A methionine in a loop of the target, an SCP domain-containing protein from Glomerellales, marked the site where an 85-residue minibinder was placed. All structures described here were computed, and every effect on binding is a prediction, not a measurement.

Target sequence: MQSAALEAHNIHRLNNSAPALEWGSDYAGYALQTAQTCVFEHDLTPGGGGYGQNLAMWGATDGDSLGAAKAVSQATTNMWYNGELNLYSPNFYGGEPDMSNFMQWGHYTQVVWVDTTTLGCAVHFCEKGTMDPNMGVWYTVCNYFPAGNMQGAFAKNVLPPGNAPTVTA

Starting binder: MKRKVKFKEQGMVDITAVLSALALIKRVARNELPEEKRKRVFANLPELIEKLSKTKTMREAFEVINAFAKEFGVDLEFELVEEEQ

Structure prediction before any mutation:
């Protein structure tokens, strides 16, 4: 799971001119505490906070075969990066975005946040009846330090994508 | 009596920290409030979110959040701490 999370993030960060992330075991431990709650909400209480966070869930409609490595790769690449980069308006680069649609692109901006140096992720399989009453859920939590998505700091931290081919996980 | 939760003072709004504070209010309401008070907290979250969308600093955002916690009996107080102590 660790290498999958780093590889997925660092491919996209390279395309957006951001330095590669390194693994933070403490932030991964905090991510696991959050993931084990099976509550799909931001949770910065582990470790006293001060880090950014991305969350994703993937419903297991017919068993639990996905696995942690594929869960974090799909969350990072298919959902947070590919699913959101075109929702961050080209007019936002070089300045501060209009925040009205933050929830549509806020995962993308954290993935590529230049000042973030450290990544810690966890994946937990939430059994049917915990996060969702009708199915099991692969819950992916990634923590980022220093935190991204700071109002006033988007211009320098969210650089435009280059011409790398679209990757699919 | 009130639990104090500390967040780093940064001047600008840390959007994830605000979302985390809201999540903690919801969690305390679910786990610790009687049903009637819990229902009042959740019924008033849309107004809280609208007030928060108008804040421009972390201090202003947490003043709004703390006023909400006090009004609805949520046992939380969010404090902004400076870089030193």
């Amino acid at each position: 799971m660790q290498s999958a999370a780093l590889e997925a993030h660092n491919i996209h960060r390279l395309n957006n001119s951001a330095p590669a992330l390194e693994w933070g075991s403490d932030y991964a431990g905090y991510a696991l505490q959050t993931a084990q709650t099976c509550v799909f909400e931001h949770d910065l209480t582990p470790g006293g906070g001060g880090y950014g966070q991305n969350l994703a869930m993937w419903g297991a409609t017919d068993g639990d075969s996905l696995g942690a490595a594929k869960a974090v790769s799909q969350a990072t690449t298919n959902m947070w990066y590919n699913g959101e980069l075109n929702l961050y308006s080209p007019n936002f680069y070089g300045g501060e975005p209009d925040m009205s649609n933050f929830m549509q692109w806020g995962h993308y901006t954290q993935v590529v946040w230049v000042d973030t140096t450290t990544l810690g992720c966890a994946v937990h399989f939430c059994e049917k009846g915990t996060m969702d009453p009708n199915m099991g859920v692969w819950y992916t939590v990634c923590n980022y330090f220093p935190a991204g998505n700071m109002q006033g700091a988007f211009a320098k931290n969210v650089l435009p994508p280059g011409n790398a081919p679209t990757v699919t996980a | 009596m009130k639990r104090k939760v500390k967040f780093k003072e940064q001047g600008m709004v840390d959007i994830t920290a605000v979302l985390s504070a809201l999540a903690l209010i919801k969690r305390v309401a679910r786990n610790e409030l009687p049903e009637e008070k819990r229902k009042r907290v959740f019924a008033n979250l849309p107004e809280l979110i609208e007030k928060l969308s108008k804040t421009k600093t972390m201090r202003e955002a947490f003043e709004v959040i703390n006023a909400f916690a006090k009004e609805f009996g949520v046992d939380l107080e969010f404090e902004l701490v400076e870089e030193e102590q």

At the start, the binder's loop residues Gln10, Met12 and Asp14 rested against that methionine, Met150, while Val13 made a backbone hydrogen bond with the target's Gln151. The binder's first helix ran from Ile15, against the target's Met99 and Phe102, past His42 and Leu44, to a salt bridge between its own Arg30 and the target's Glu41. Each variant was built on and compared with the baseline, the best design so far. All substitutions were in the binder.

Ser20Asn scored below the starting design. Ser20, in the first helix, had lain against the target's Leu44 and hydrogen-bonded to its backbone. With asparagine no reliable pose emerged, perhaps because the larger amide could not fit where the hydroxyl had.

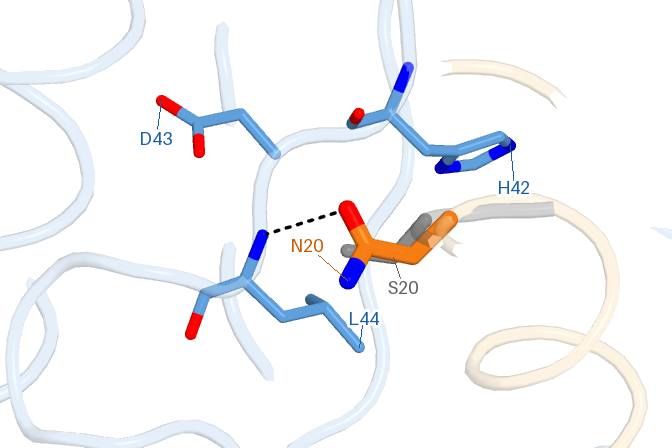
Ser20Asn near the target's His42, Asp43 and Leu44, with the old side chain gray, the new one orange and target residues blue. These views use one predicted model apiece and draw its polar contacts as dashes; some don't hold up in repeat predictions, and the text doesn't count them.

Lys70Asp gave a predicted gain and became the baseline. Neither residue at this third-helix position held a steady contact with the target, although elsewhere Met12 gained one with the target's Ala153. Any benefit of the charge reversal was presumably indirect.

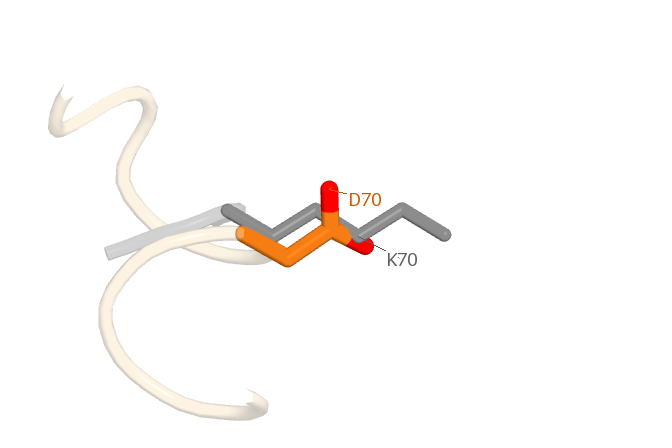
Lys70Asp, with no target residue close enough to draw.

Leu24Ser was disfavored by the calculation. Both side chains only grazed the target's Thr45, and the binder's Arg27 even gained a hydrogen bond to the backbone of His42. The contacts did not explain the loss; serine may have supported the first helix less well.

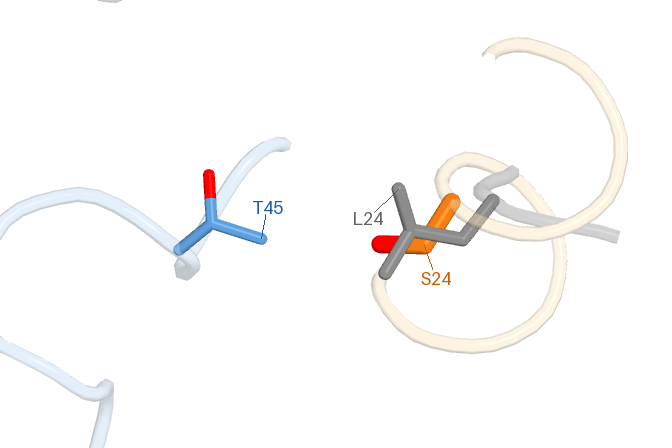
Leu24Ser beside the target's Thr45.

Val13Leu brought a predicted loss. Leucine kept this loop position's backbone hydrogen bond and packing with the target's Gln151, but neighboring Met12 lost touch with the target's Gly152, suggesting that the longer side chain shifted the loop.

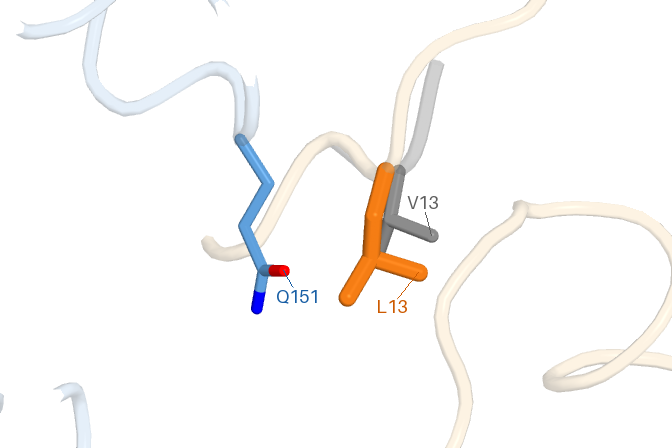
Val13Leu beside the target's Gln151.

Val13Ser scored far below the baseline. Where valine had lain against the target's Gln151, serine left the complex without a dependable pose. Valine branches at its beta carbon and favors an extended backbone, which may have helped present the hydrogen bond.

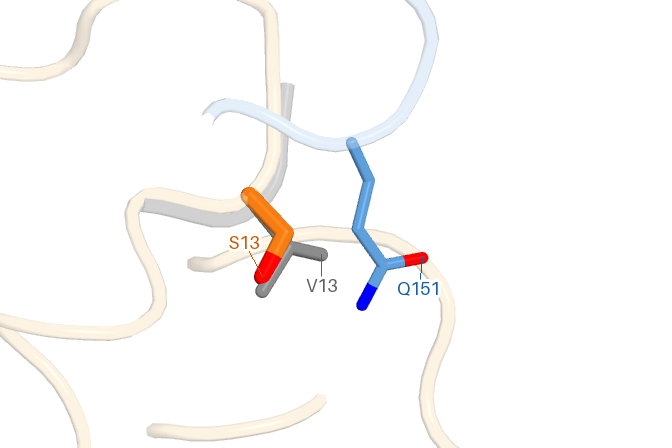
Val13Ser with the target's Gln151.

Gln10Phe and Ile15Gln together produced a large predicted loss. Gln10 had touched the target's Met150, while Ile15 had nestled among Met99, Phe102, Gln151 and Phe154 and made a backbone hydrogen bond with Asn149. The variant could not be placed confidently. A polar amide in that largely hydrophobic patch was a plausible cause, but neither substitution was tested alone.

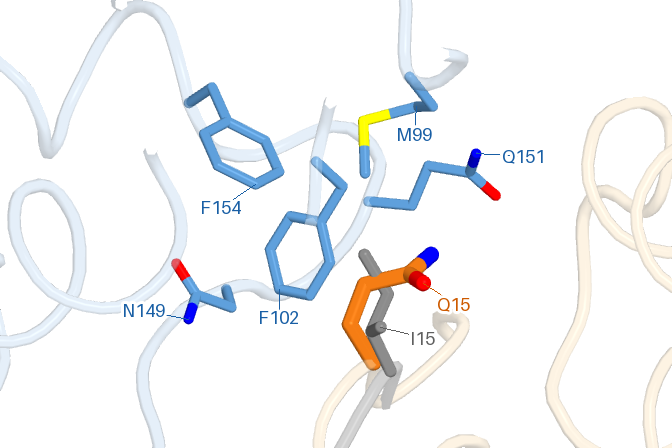
Ile15Gln among the target's Met99, Phe102, Asn149, Gln151 and Phe154.

The calculation disfavored Val13Tyr. Like leucine, tyrosine preserved both the hydrogen bond and the packing with the target's Gln151. With larger and smaller replacements all falling short, valine's compact, branched shape seemed to matter.

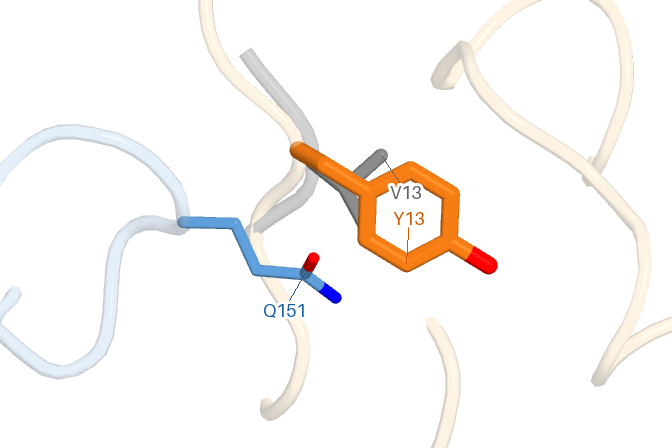
Val13Tyr next to the target's Gln151.

Ala17Glu scored above the baseline and was carried forward. Alanine, in the first helix, had scarcely reached the target's Leu44, whereas glutamate lay against it and hydrogen-bonded to the backbone of Gly50. The binder's Phe7 also gained contacts with Thr45 and Gly49, and its Gln10 with Gly50. Glutamate probably suited this glycine-rich target loop by offering methylene groups to the leucine and a carboxylate to accessible backbone.

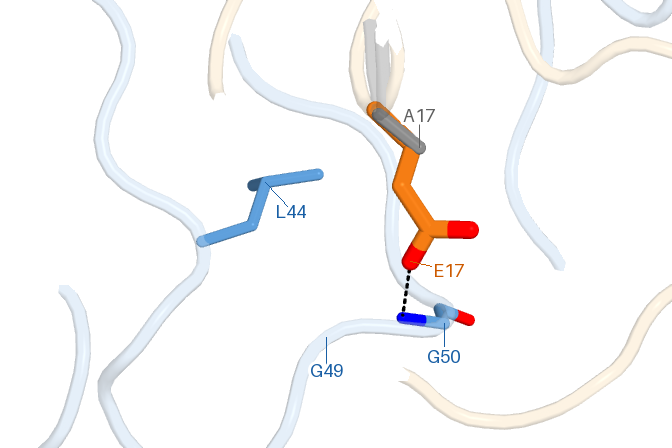
Ala17Glu with the target's Leu44, Gly49 and Gly50.

Gln10Val was strongly disfavored. Glutamine in the binder's loop had touched the target's Gly50 and Met150, and valine kept only Met150. A nonpolar side chain may have been a poor neighbor for the glycine's backbone.

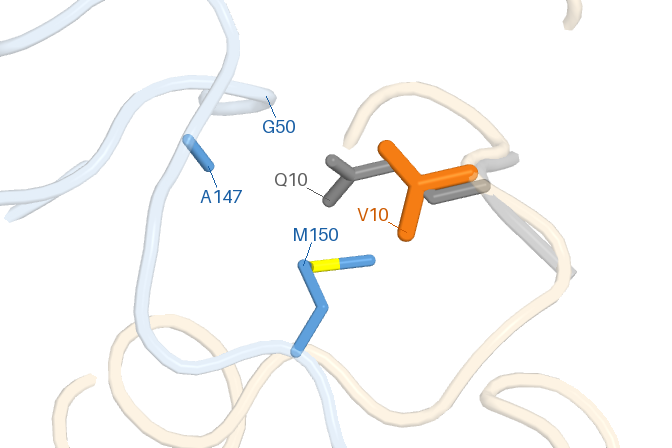
Gln10Val near the target's Gly50, Ala147 and Met150.

Lys39Glu scored about level with the baseline and was not kept. This second-helix position had no lasting target contact with either charge, so exchanging a distant lysine for an acid was not always enough for a gain.

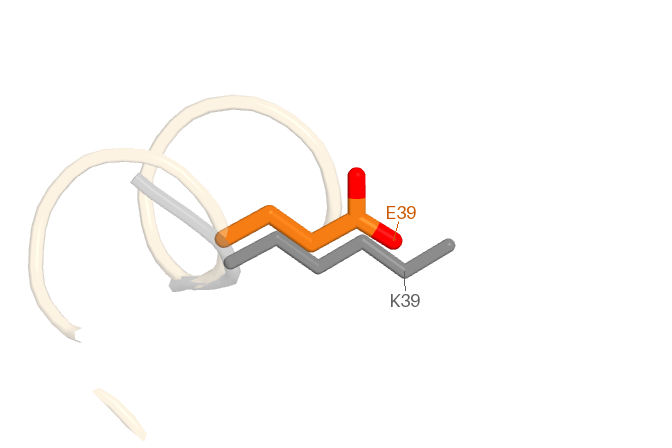
Lys39Glu, with no target residue in drawing range.

Asp14Ser with Arg59Glu was favored, and both entered the baseline. Serine kept aspartate's contact with the target's Met150, position 59 in the third helix stayed clear of the interface, and the binder's Thr16 gained a contact with Gly52. A small, neutral residue may have sat more comfortably beside the methionine, but the two contributions could not be separated.

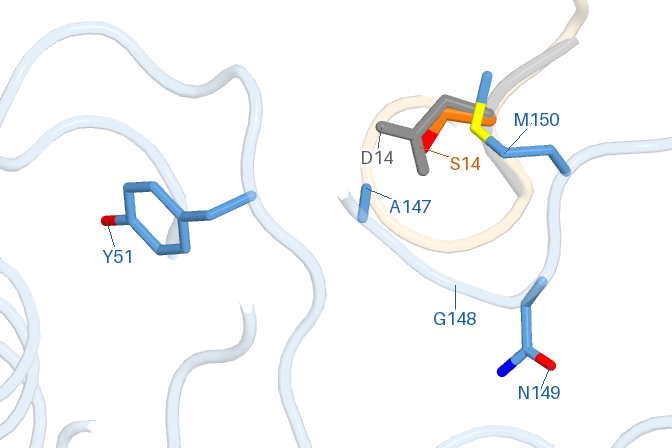
Asp14Ser with the target's Tyr51, Ala147, Gly148, Asn149 and Met150.

Val13Met plus Ser14Lys fell far below the baseline. Val13 had supplied the backbone bond to the target's Gln151 and Ser14 had lain against Met150, but the variant had no trustworthy pose. Losing valine again, crowding the loop with lysine, or both could have been responsible.

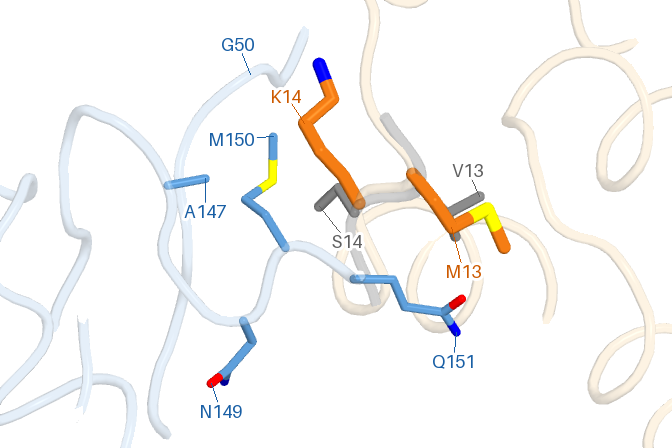
Val13Met and Ser14Lys near the target's Gly50, Ala147, Asn149, Met150 and Gln151.

Lys8Thr led to a predicted loss. From the binder's first strand, lysine had hydrogen-bonded to the backbone of the target's Gly47, and its main chain had paired with Gly48. Threonine held no steady contact, and Phe7 lost Gly49, so the strand appeared to loosen from the glycine-rich loop.

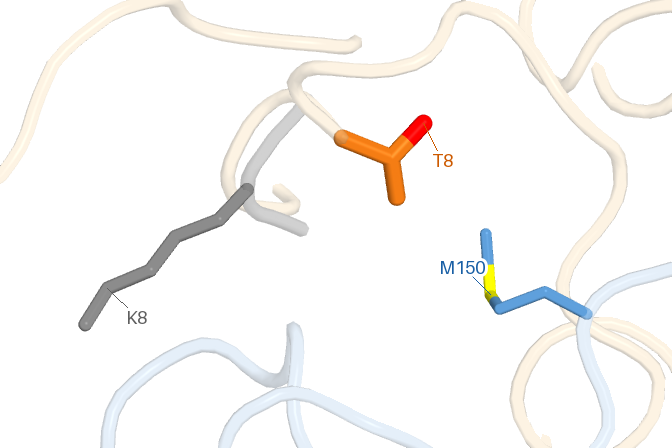
Lys8Thr and the target's Met150, with the old binder laid onto the new pose.

Gln10Thr was favored by the calculation and became the baseline. Threonine only brushed the target's Gly50 and Met150, where glutamine had packed, and the binder's Thr16 lost His42, so contacts did not account for the gain. Threonine resembles valine in shape but carries a hydroxyl, which suggested that polarity mattered here more than reach.

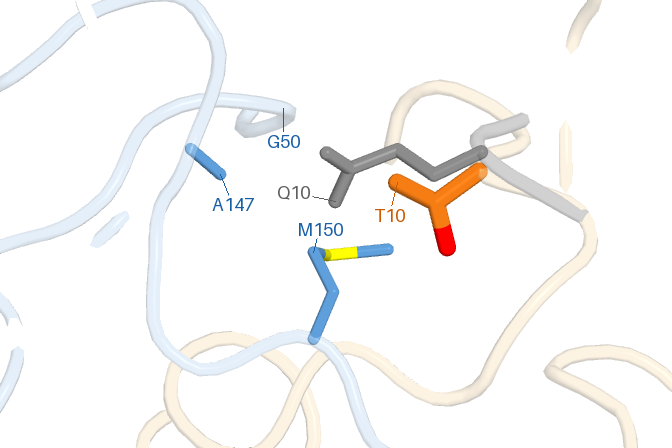
Gln10Thr near the target's Gly50, Ala147 and Met150.

Lys6Asp with Ser14Met gave a large predicted loss. Position 6, in the first strand, hardly met the target's Gly48 before or after. Methionine extended serine's Met150 contact to the target's Gly50, Tyr51 and Ala147. The binder's Met12 gained Met150, and its Thr16 traded Gly52 for His42. The added bulk may have displaced the loop, though the charge reversal could also have contributed.

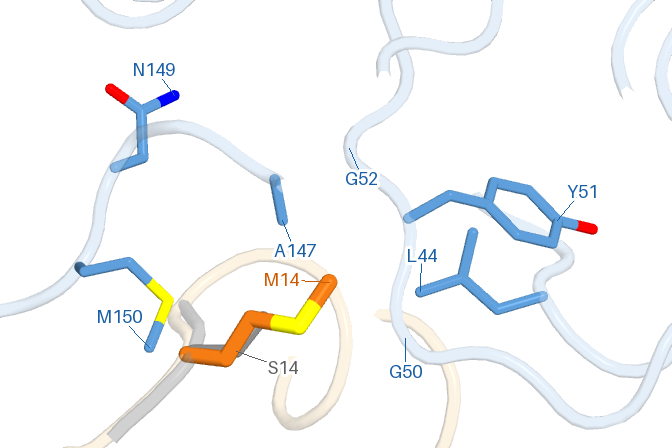
Ser14Met among the target's Leu44, Gly50, Tyr51, Gly52, Ala147, Asn149 and Met150.

The best design overall carried Gln10Thr, Asp14Ser, Ala17Glu, Arg59Glu and Lys70Asp. It scored far above the start, with a confidently predicted interface.

Final binder: MKRKVKFKETGMVSITEVLSALALIKRVARNELPEEKRKRVFANLPELIEKLSKTKTMEEAFEVINAFADEFGVDLEFELVEEEQ

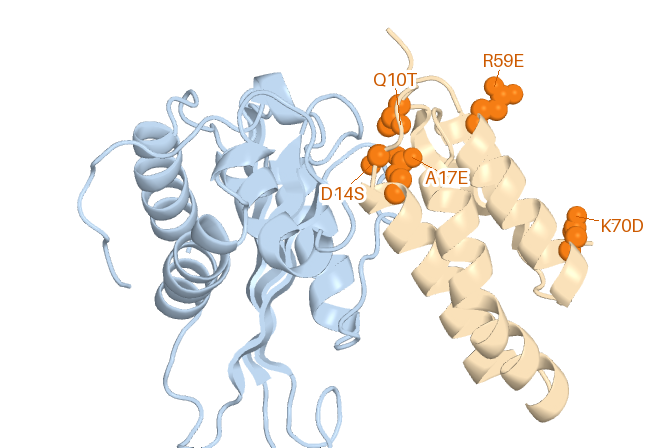
The final complex, with the target pale blue, the binder pale orange and side chains that differ from the start as orange spheres.

The predictions favored a binder that engaged the backbone of this target's loops: Lys8 at Gly48, Val13 at Gln151, Glu17 at Gly50 and a small Ser20 at Leu44. Hydrophobic contact came from the binder's Ile15 against Met99, Phe102 and Phe154, and from its Phe7 against Leu44, while its Arg27 and Arg30 formed salt bridges with Glu41. Of these four binder residues, only Ile15 was varied, and never alone. Position 10 did best with small, polar threonine, and position 14 with serine, although it was only changed in pairs. The calculations argued against replacing Val13, enlarging Ser20, shortening Lys8 or Leu24, putting valine at position 10 and, less certainly, placing a long side chain at 14 or a polar one at 15.